# An antibody Fv against a Chloroflexota nucleotidyltransferase

The target, a nucleotidyltransferase from a Chloroflexota bacterium, possibly a single domain: MTRLHTDHPLVQVETDLDGVPTLLRLNGVTHGEVGICNRWLVDDDWWREPVARHYYKLVTRDGLLCTVYLDEIRGTWHLERIFD

The starting Fv: VH: QVQLQQSDAELVKPGASVKISCKASGYSFSRNAMHWVKQKPEQGLEWIGYIYISSGKEKYNEKFKGKATLTADKSSSTAYMQLNSLTSEDSAVYFCKMNPHDYWGQGTTLTVSS VL: DIVMTQSQKFMSTSLGNRVSVTCKASQNVEDGFAWFQQKPGQSPKTLIYSAYFQNSGVPDRFTGSGSGTDFTLTINNVQSEDLAEYFCQQIYELPFTFGGGTKLEIK

Predicted complex (target, then binder):
Amino acid sequence: MTRLHTDHPLVQVETDLDGVPTLLRLNGVTHGEVGICNRWLVDDDWWREPVARHYYKLVTRDGLLCTVYLDEIRGTWHLERIFD
Amino acid sequence: QVQLQQSDAELVKPGASVKISCKASGYSFSRNAMHWVKQKPEQGLEWIGYIYISSGKEKYNEKFKGKATLTADKSSSTAYMQLNSLTSEDSAVYFCKMNPHDYWGQGTTLTVSS
Amino acid sequence: DIVMTQSQKFMSTSLGNRVSVTCKASQNVEDGFAWFQQKPGQSPKTLIYSAYFQNSGVPDRFTGSGSGTDFTLTINNVQSEDLAEYFCQQIYELPFTFGGGTKLEIK
Repeated sequence: MTRLHTDHPLVQVETDLDGVPTLLRLNGVTHGEVGICNRWLVDDDWWREPVARHYYKLVTRDGLLCTVYLDEIRGTWHLERIFD
Repeated sequence: QVQLQQSDAELVKPGASVKISCKASGYSFSRNAMHWVKQKPEQGLEWIGYIYISSGKEKYNEKFKGKATLTADKSSSTAYMQLNSLTSEDSAVYFCKMNPHDYWGQGTTLTVSS
Repeated sequence: DIVMTQSQKFMSTSLGNRVSVTCKASQNVEDGFAWFQQKPGQSPKTLIYSAYFQNSGVPDRFTGSGSGTDFTLTINNVQSEDLAEYFCQQIYELPFTFGGGTKLEIK
């Protein structure tokens, strides 16, 4: 079965017309002018649930470095990790 | 500005098949799941299934397996739902919906009448 | 399948009031939950996704709360354009199921 996982909290992400992140809102803080460090796709259903995710490693102007992903089935954005 | 344009209303006889289309414009079609939803006035909304465009993978609500077949044509940015062996119970408005931007088609009314 | 229950089918209110539309899931759906508005003759529109995030362009007077099994859509300062049907959906696990809907009438 396909299920959400709460260890990757939901976040708000704004995108350009091509779906590329331009702004991240995390814990009430807006992080504009994001830079894309890397991106990759995961499309896997061997784990008993379909996974279709588009991952982005982002850096913000204020120095936040993190990985977020779009769950392309549900249309939700998630924070995978913050780098320190 | 993204738009999902569905095909026109259909009036068909029992036992027929129909193919409802949903054309996307102003958006990258291949990176999305296209969802389909059935709406009847007294029975509310039912999720039919989705097709994930880039892989062609489909998932169906068990209630609609054998009734609905989902396909997509990337070159025309169009998704399709075929409904088979129509009965009066299939009379409804059918919507396509695309995430993450919450785009809904305008709906296609299907009337199955003898 | 997860059953989503909206116990009130109809609600009636006056302009400026606060109303609450409730939805109960038959099992824990965490934050995998959304609220939709459908005005007469129109397609549904997402009001709230992930239980409490307002969708783009949704007025601040619409708020979502709850998690797990009990969810509430609150409409503050009800306006005439809020005449609609409101329904919930869980997006926690397939098949994604909807509540039966709550029709809001405005006197």

The site centered on the target's Glu72–Ile73–Arg74 loop, flanked by acidic Asp43 and Asp45 and an N-terminal stretch including Leu10. Antibody residues are marked heavy or light and numbered sequentially along each chain; unmarked residues belong to the target. All structures and outcomes here were computed, not measured. Each design was compared with the baseline, the best design up to that point.

## 1. Heavy A33S and K57H

Heavy Ala33 packed against Ile73 and shared a backbone hydrogen bond with Glu72. Heavy Lys57 formed salt bridges with Asp43 and Asp45. The variant was predicted to bind more strongly than the starting design and became the baseline.

Heavy Ser33 hydrogen-bonded to the backbone of Glu72 and Ile73. Heavy His57 kept only packing against Asp45, while heavy Arg31 took up a salt bridge to Asp43. A small hydroxyl plausibly suited the loop's exposed backbone, though neither substitution was tested alone.

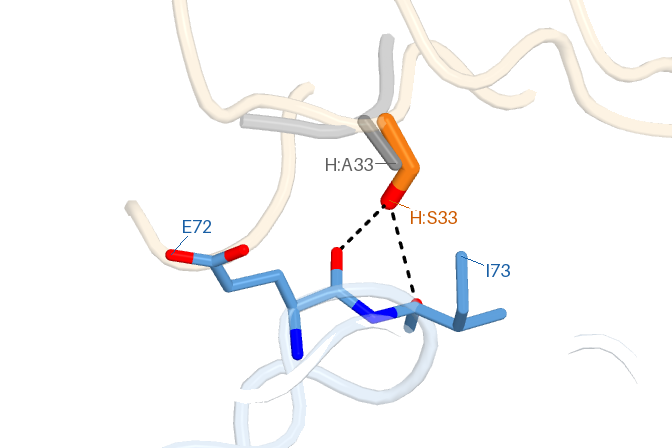
Heavy A33S beside Glu72 and Ile73, with the old side chain gray, the new one orange and target residues blue. The close-ups each come from a single predicted structure, whose polar contacts are dashed; a bond that most other predictions lack is treated as absent in the text.

## 2. Heavy R31Y and S54R, light G32L

Heavy Arg31 touched Leu41 and paired with Asp43 and Glu72. Heavy Ser54 had no steady contact, and light Gly32 grazed Leu4 and Leu10. Predicted binding went up, and all three substitutions entered the baseline.

Heavy Tyr31 found no steady partner, but heavy Arg54 packed against Leu41 and light Leu32 against Leu10. Covering these leucines may have outweighed the lost salt bridges and the loosened hold of light Tyr92 on Arg3 and Leu4.

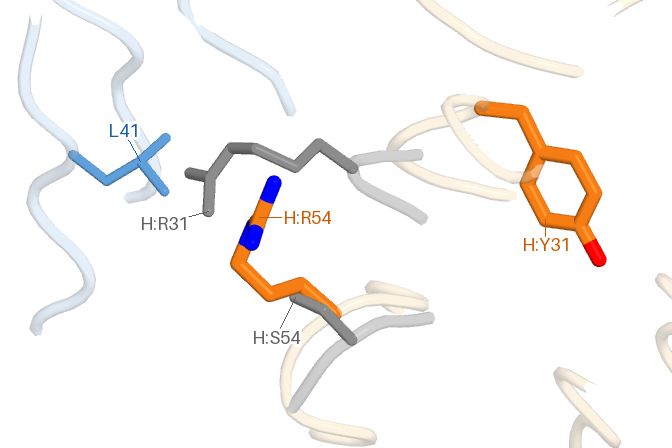
Heavy R31Y and S54R near Leu41, with the old binder laid onto the new pose.

## 3. Heavy N32H, light L94S

Heavy Asn32 brushed Glu72, and light Leu94 rested on Pro50. The modelled association was about as strong as in the baseline, which stood.

Heavy His32 hydrogen-bonded to Glu72 and light Ser94 to Glu49. Heavy Tyr52, however, shifted its hydrogen bond from Glu72 to Asp43, and packing on Pro50 disappeared, so gains and losses apparently cancelled.

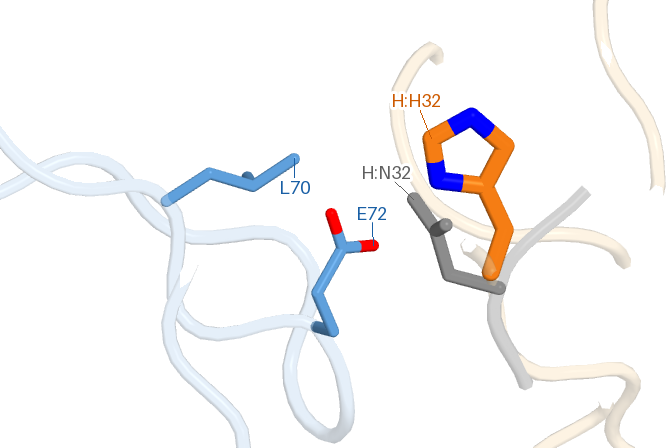
Heavy N32H with Leu70 and Glu72.

## 4. Heavy S55N

Heavy Ser55 hydrogen-bonded to Asp43. Modelled with the target, the variant seemed no different as a binder and was not retained.

Heavy Asn55 made the same bond, suggesting that either small donor served this carboxylate.

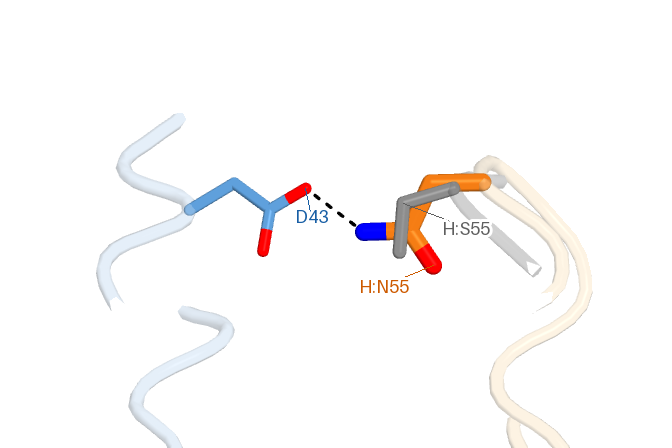
Heavy S55N beside Asp43.

## 5. Heavy S28N

Heavy Ser28 had no lasting contact. With asparagine in place, the binder matched the baseline in predicted strength, and the serine stayed.

Heavy Asn28 only skimmed Leu17 and Asp18, probably too peripherally to matter.

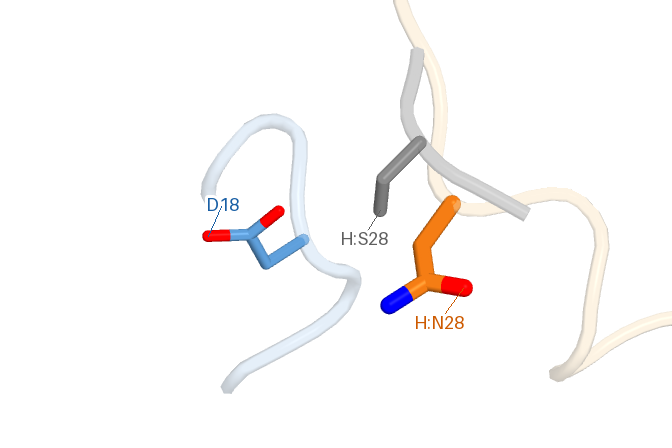
Heavy S28N near Asp18.

## 6. Heavy N32S, light D31E

Heavy Asn32 lay at the edge of Glu72, while light Asp31 paired with Arg3 and packed against Leu10. The computed verdict was neutral, leaving the baseline unchanged.

Heavy Ser32 remained marginal. Light Glu31 lost the salt bridge and hardly reached Leu10, suggesting that these contacts contributed little.

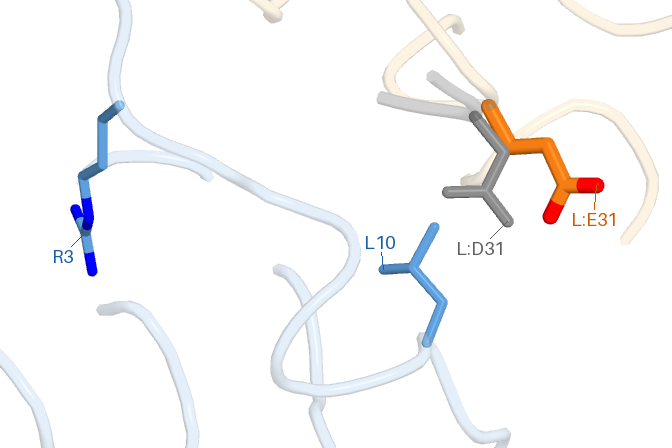
Light D31E with Arg3 and Leu10.

## 7. Heavy Y50D

Heavy Tyr50 packed against Ile73. The variant was expected to bind more weakly than the baseline and was dropped.

Heavy Asp50 scarcely reached Ile73, and heavy Ser33 lost its bond to that residue's backbone. A short, charged side chain was presumably a poor replacement for a ring covering a hydrophobic residue.

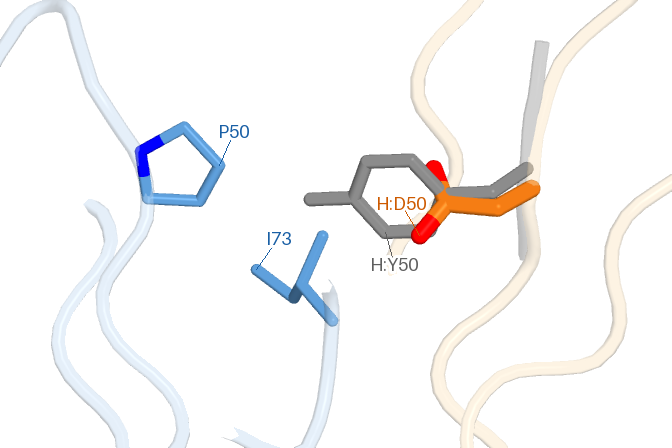
Heavy Y50D with Pro50 and Ile73.

## 8. Heavy R54L, light E30D and L94Y

Heavy Arg54 packed against Leu41 and light Leu94 against Pro50. Light Glu30 touched Arg3 and hydrogen-bonded to the Leu4 backbone. Predicted binding went down, and the baseline stood.

Heavy Leu54 still met Leu41, but the shorter light Asp30 only grazed His5 and Thr6. Light Tyr94 moved onto Glu49 and Ile73, and light Phe96 lost Ile73. Either shortened reach or crowding could have been responsible.

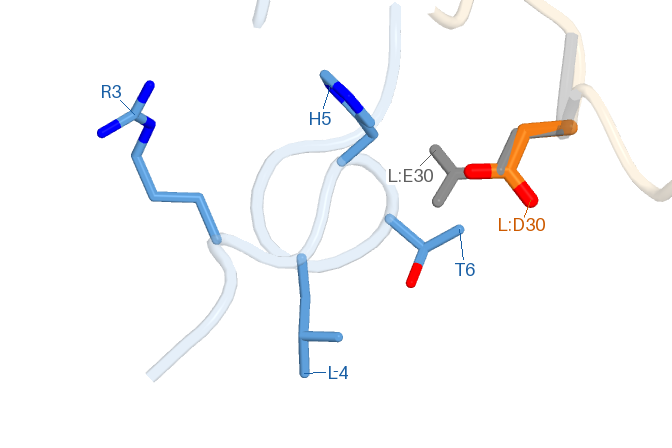
Light E30D beside target residues Arg3 through Thr6.

## 9. Heavy Y50H, light F53V

Heavy Tyr50 covered Ile73, and light Phe53 lay on Val11 and Gln12. The modelled association was weaker than in the baseline, so neither substitution was kept.

Heavy His50 still touched Ile73, but light Val53 reached only Gln12, and contacts with Leu70 and Leu10 were lost elsewhere. Both smaller side chains probably buried less surface.

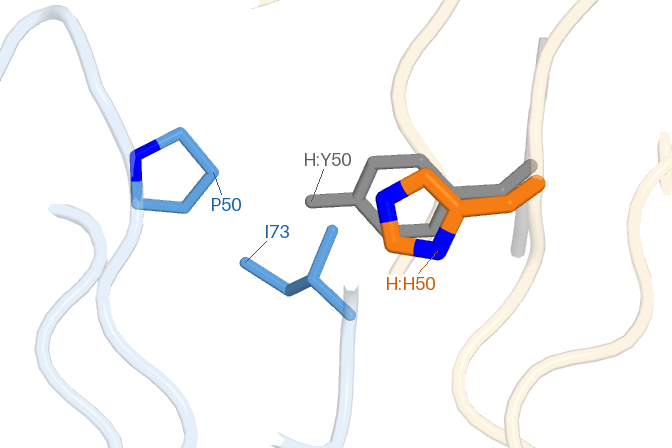
Heavy Y50H with Pro50 and Ile73.

## 10. Heavy Y50H, light F96L

Heavy Tyr50 and light Phe96 both packed against Ile73, the latter also against Arg74. In the model, the variant appeared a far weaker binder and was discarded.

Heavy His50 retained its contact, but light Leu96 had no steady partner, and heavy Ser33 lost its Ile73 bond. The steeper fall than in design 9 suggested that light Phe96 mattered, although its substitution was never isolated.

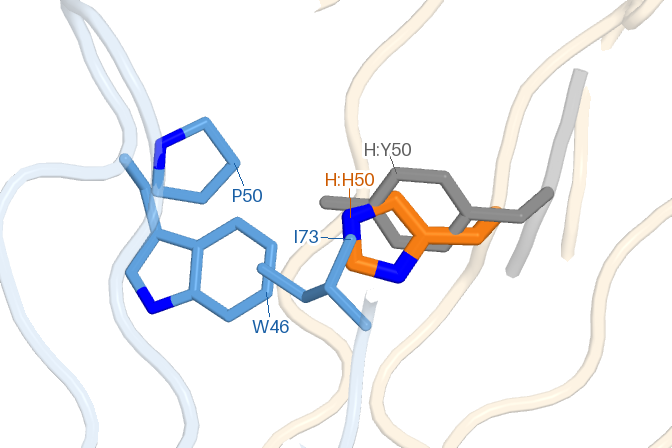
Heavy Y50H with Trp46, Pro50 and Ile73.

## 11. Heavy S33K

Heavy Ser33 hydrogen-bonded to the backbone of Glu72 and Ile73. With lysine in place, the binder fell far below the baseline in predicted strength and was set aside.

No reliable pose emerged, so contacts could not explain the loss. A position that had accommodated alanine and serine probably lacked room for lysine, despite the nearby Glu72.

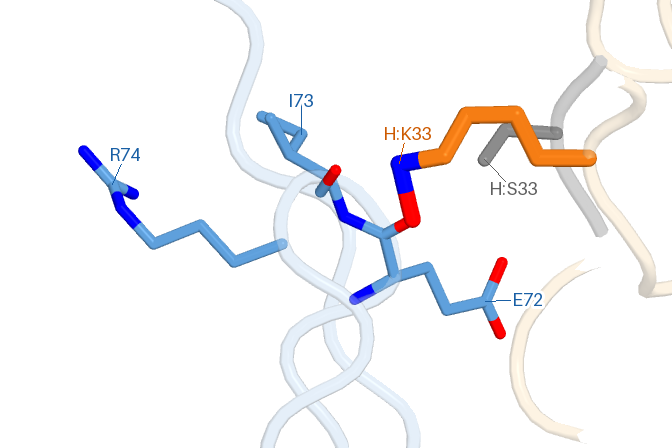
Heavy S33K with Glu72, Ile73 and Arg74.

## 12. Heavy H35L, light E93V

Heavy His35 packed against Ile73 and hydrogen-bonded to its backbone, whereas light Glu93 merely brushed Glu49 and Arg74. The computed verdict was strongly unfavorable, and the baseline stood.

Neither new residue held a steady contact, and heavy Ser33 again lost Ile73. Leucine's inability to replace the histidine hydrogen bond was the likelier cause, though this pair could not establish it.

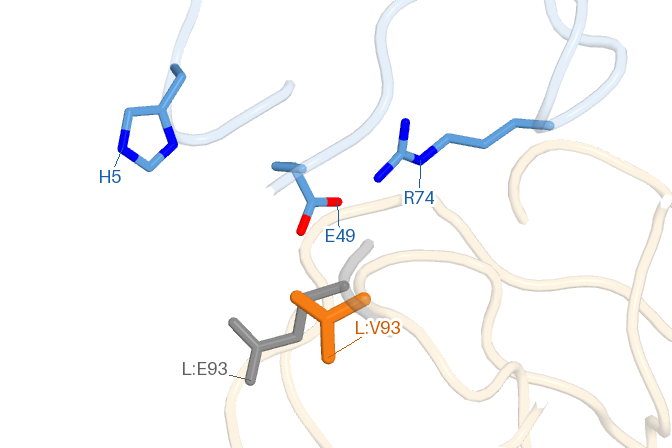
Light E93V with His5, Glu49 and Arg74.

## 13. Heavy Y50L and N99D, light Y92Q

Heavy Tyr50 packed against Ile73, and heavy Asn99 bonded to its backbone and touched Gly75. Light Tyr92 met His5 and bonded through its backbone to Arg74. The variant was expected to bind more weakly and was dropped.

Heavy Leu50 turned to Trp46. Heavy Asp99, lacking an amide donor, kept only Gly75, and light Gln92 kept only the Arg74 bond. Heavy Ser33 and His35 also lost Ile73 contacts, so the hold on that residue seemingly loosened from several sides.

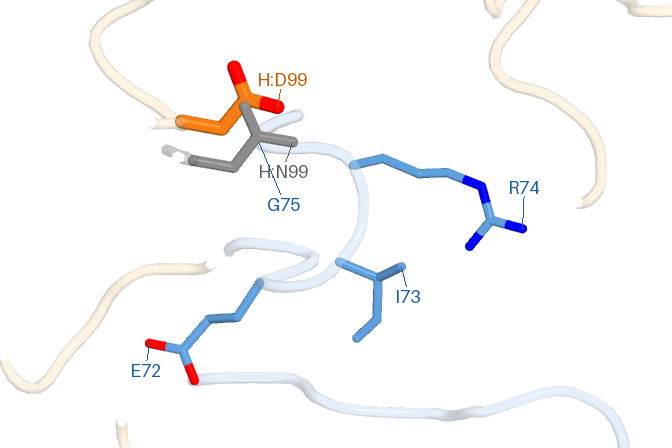
Heavy N99D beside target residues Glu72 through Gly75.

## 14. Heavy Y52L

Heavy Tyr52 packed against Asp43, Ala52 and Glu72 and hydrogen-bonded to Glu72. Predicted binding went up, and this design became the baseline.

Heavy Leu52 kept its packing on Ala52 and Glu72 and added Ile73. Heavy Arg54 gained a salt bridge to Glu72, and new hydrogen bonds joined heavy Tyr31 to Arg39 and heavy Asn99 to the Arg74 backbone. The compact leucine may have seated the loop more closely while leaving the carboxylate to a charged partner.

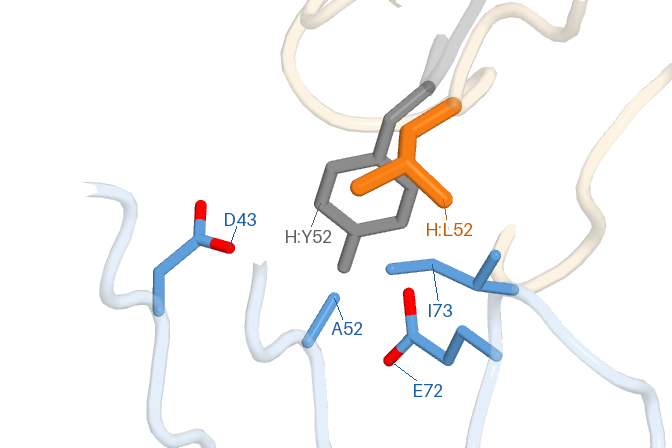
Heavy Y52L with Asp43, Ala52, Glu72 and Ile73.

## 15. Heavy S28N

Heavy Ser28 now rested against Asp18. The variant's modelled association was as strong as the baseline's, and the serine again stayed.

Heavy Asn28 hydrogen-bonded to Asp18 and the Leu17 backbone, while light Leu32 lost His5. Bonds at the rim probably gained little over bonds to water.

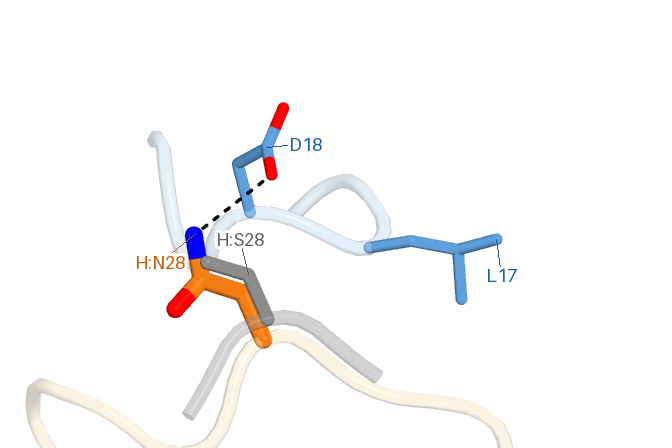
Heavy S28N with Leu17 and Asp18.

## The resulting design

Design 14 was the best overall, carrying heavy R31Y, A33S, Y52L, S54R and K57H with light G32L. It was predicted to bind far better than the starting design, with moderate confidence in the modelled interface.

Its sequence: VH: QVQLQQSDAELVKPGASVKISCKASGYSFSYNSMHWVKQKPEQGLEWIGYILIRSGHEKYNEKFKGKATLTADKSSSTAYMQLNSLTSEDSAVYFCKMNPHDYWGQGTTLTVSS VL: DIVMTQSQKFMSTSLGNRVSVTCKASQNVEDLFAWFQQKPGQSPKTLIYSAYFQNSGVPDRFTGSGSGTDFTLTINNVQSEDLAEYFCQQIYELPFTFGGGTKLEIK

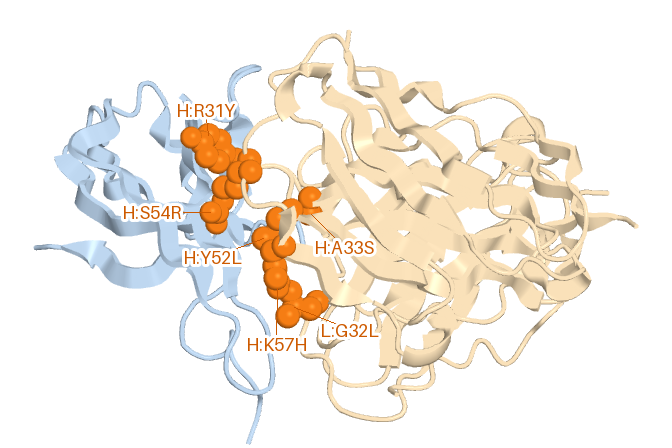
The final complex, with the target pale blue, the binder pale orange and side chains that differ from the start as orange spheres.

## What the target wants

The predictions favored enclosing Ile73 and Arg74, with aromatic rings at heavy 50 and light 96 and a compact hydrophobe at heavy 52. The loop's backbone was best served by hydrogen bonds from heavy Ser33, His35 and Asn99. Around this core, the favored design placed heavy Arg54 across Leu41, Asp43 and Glu72, and light Leu32 against Leu10, though neither was assessed alone.

The predictions disfavored a long, charged side chain at heavy 33, smaller replacements for heavy Tyr50, and combinations that stripped Ile73 of packing or hydrogen bonds. Polar exchanges at heavy 28, 32 and 55 made little predicted difference, even when they added bonds.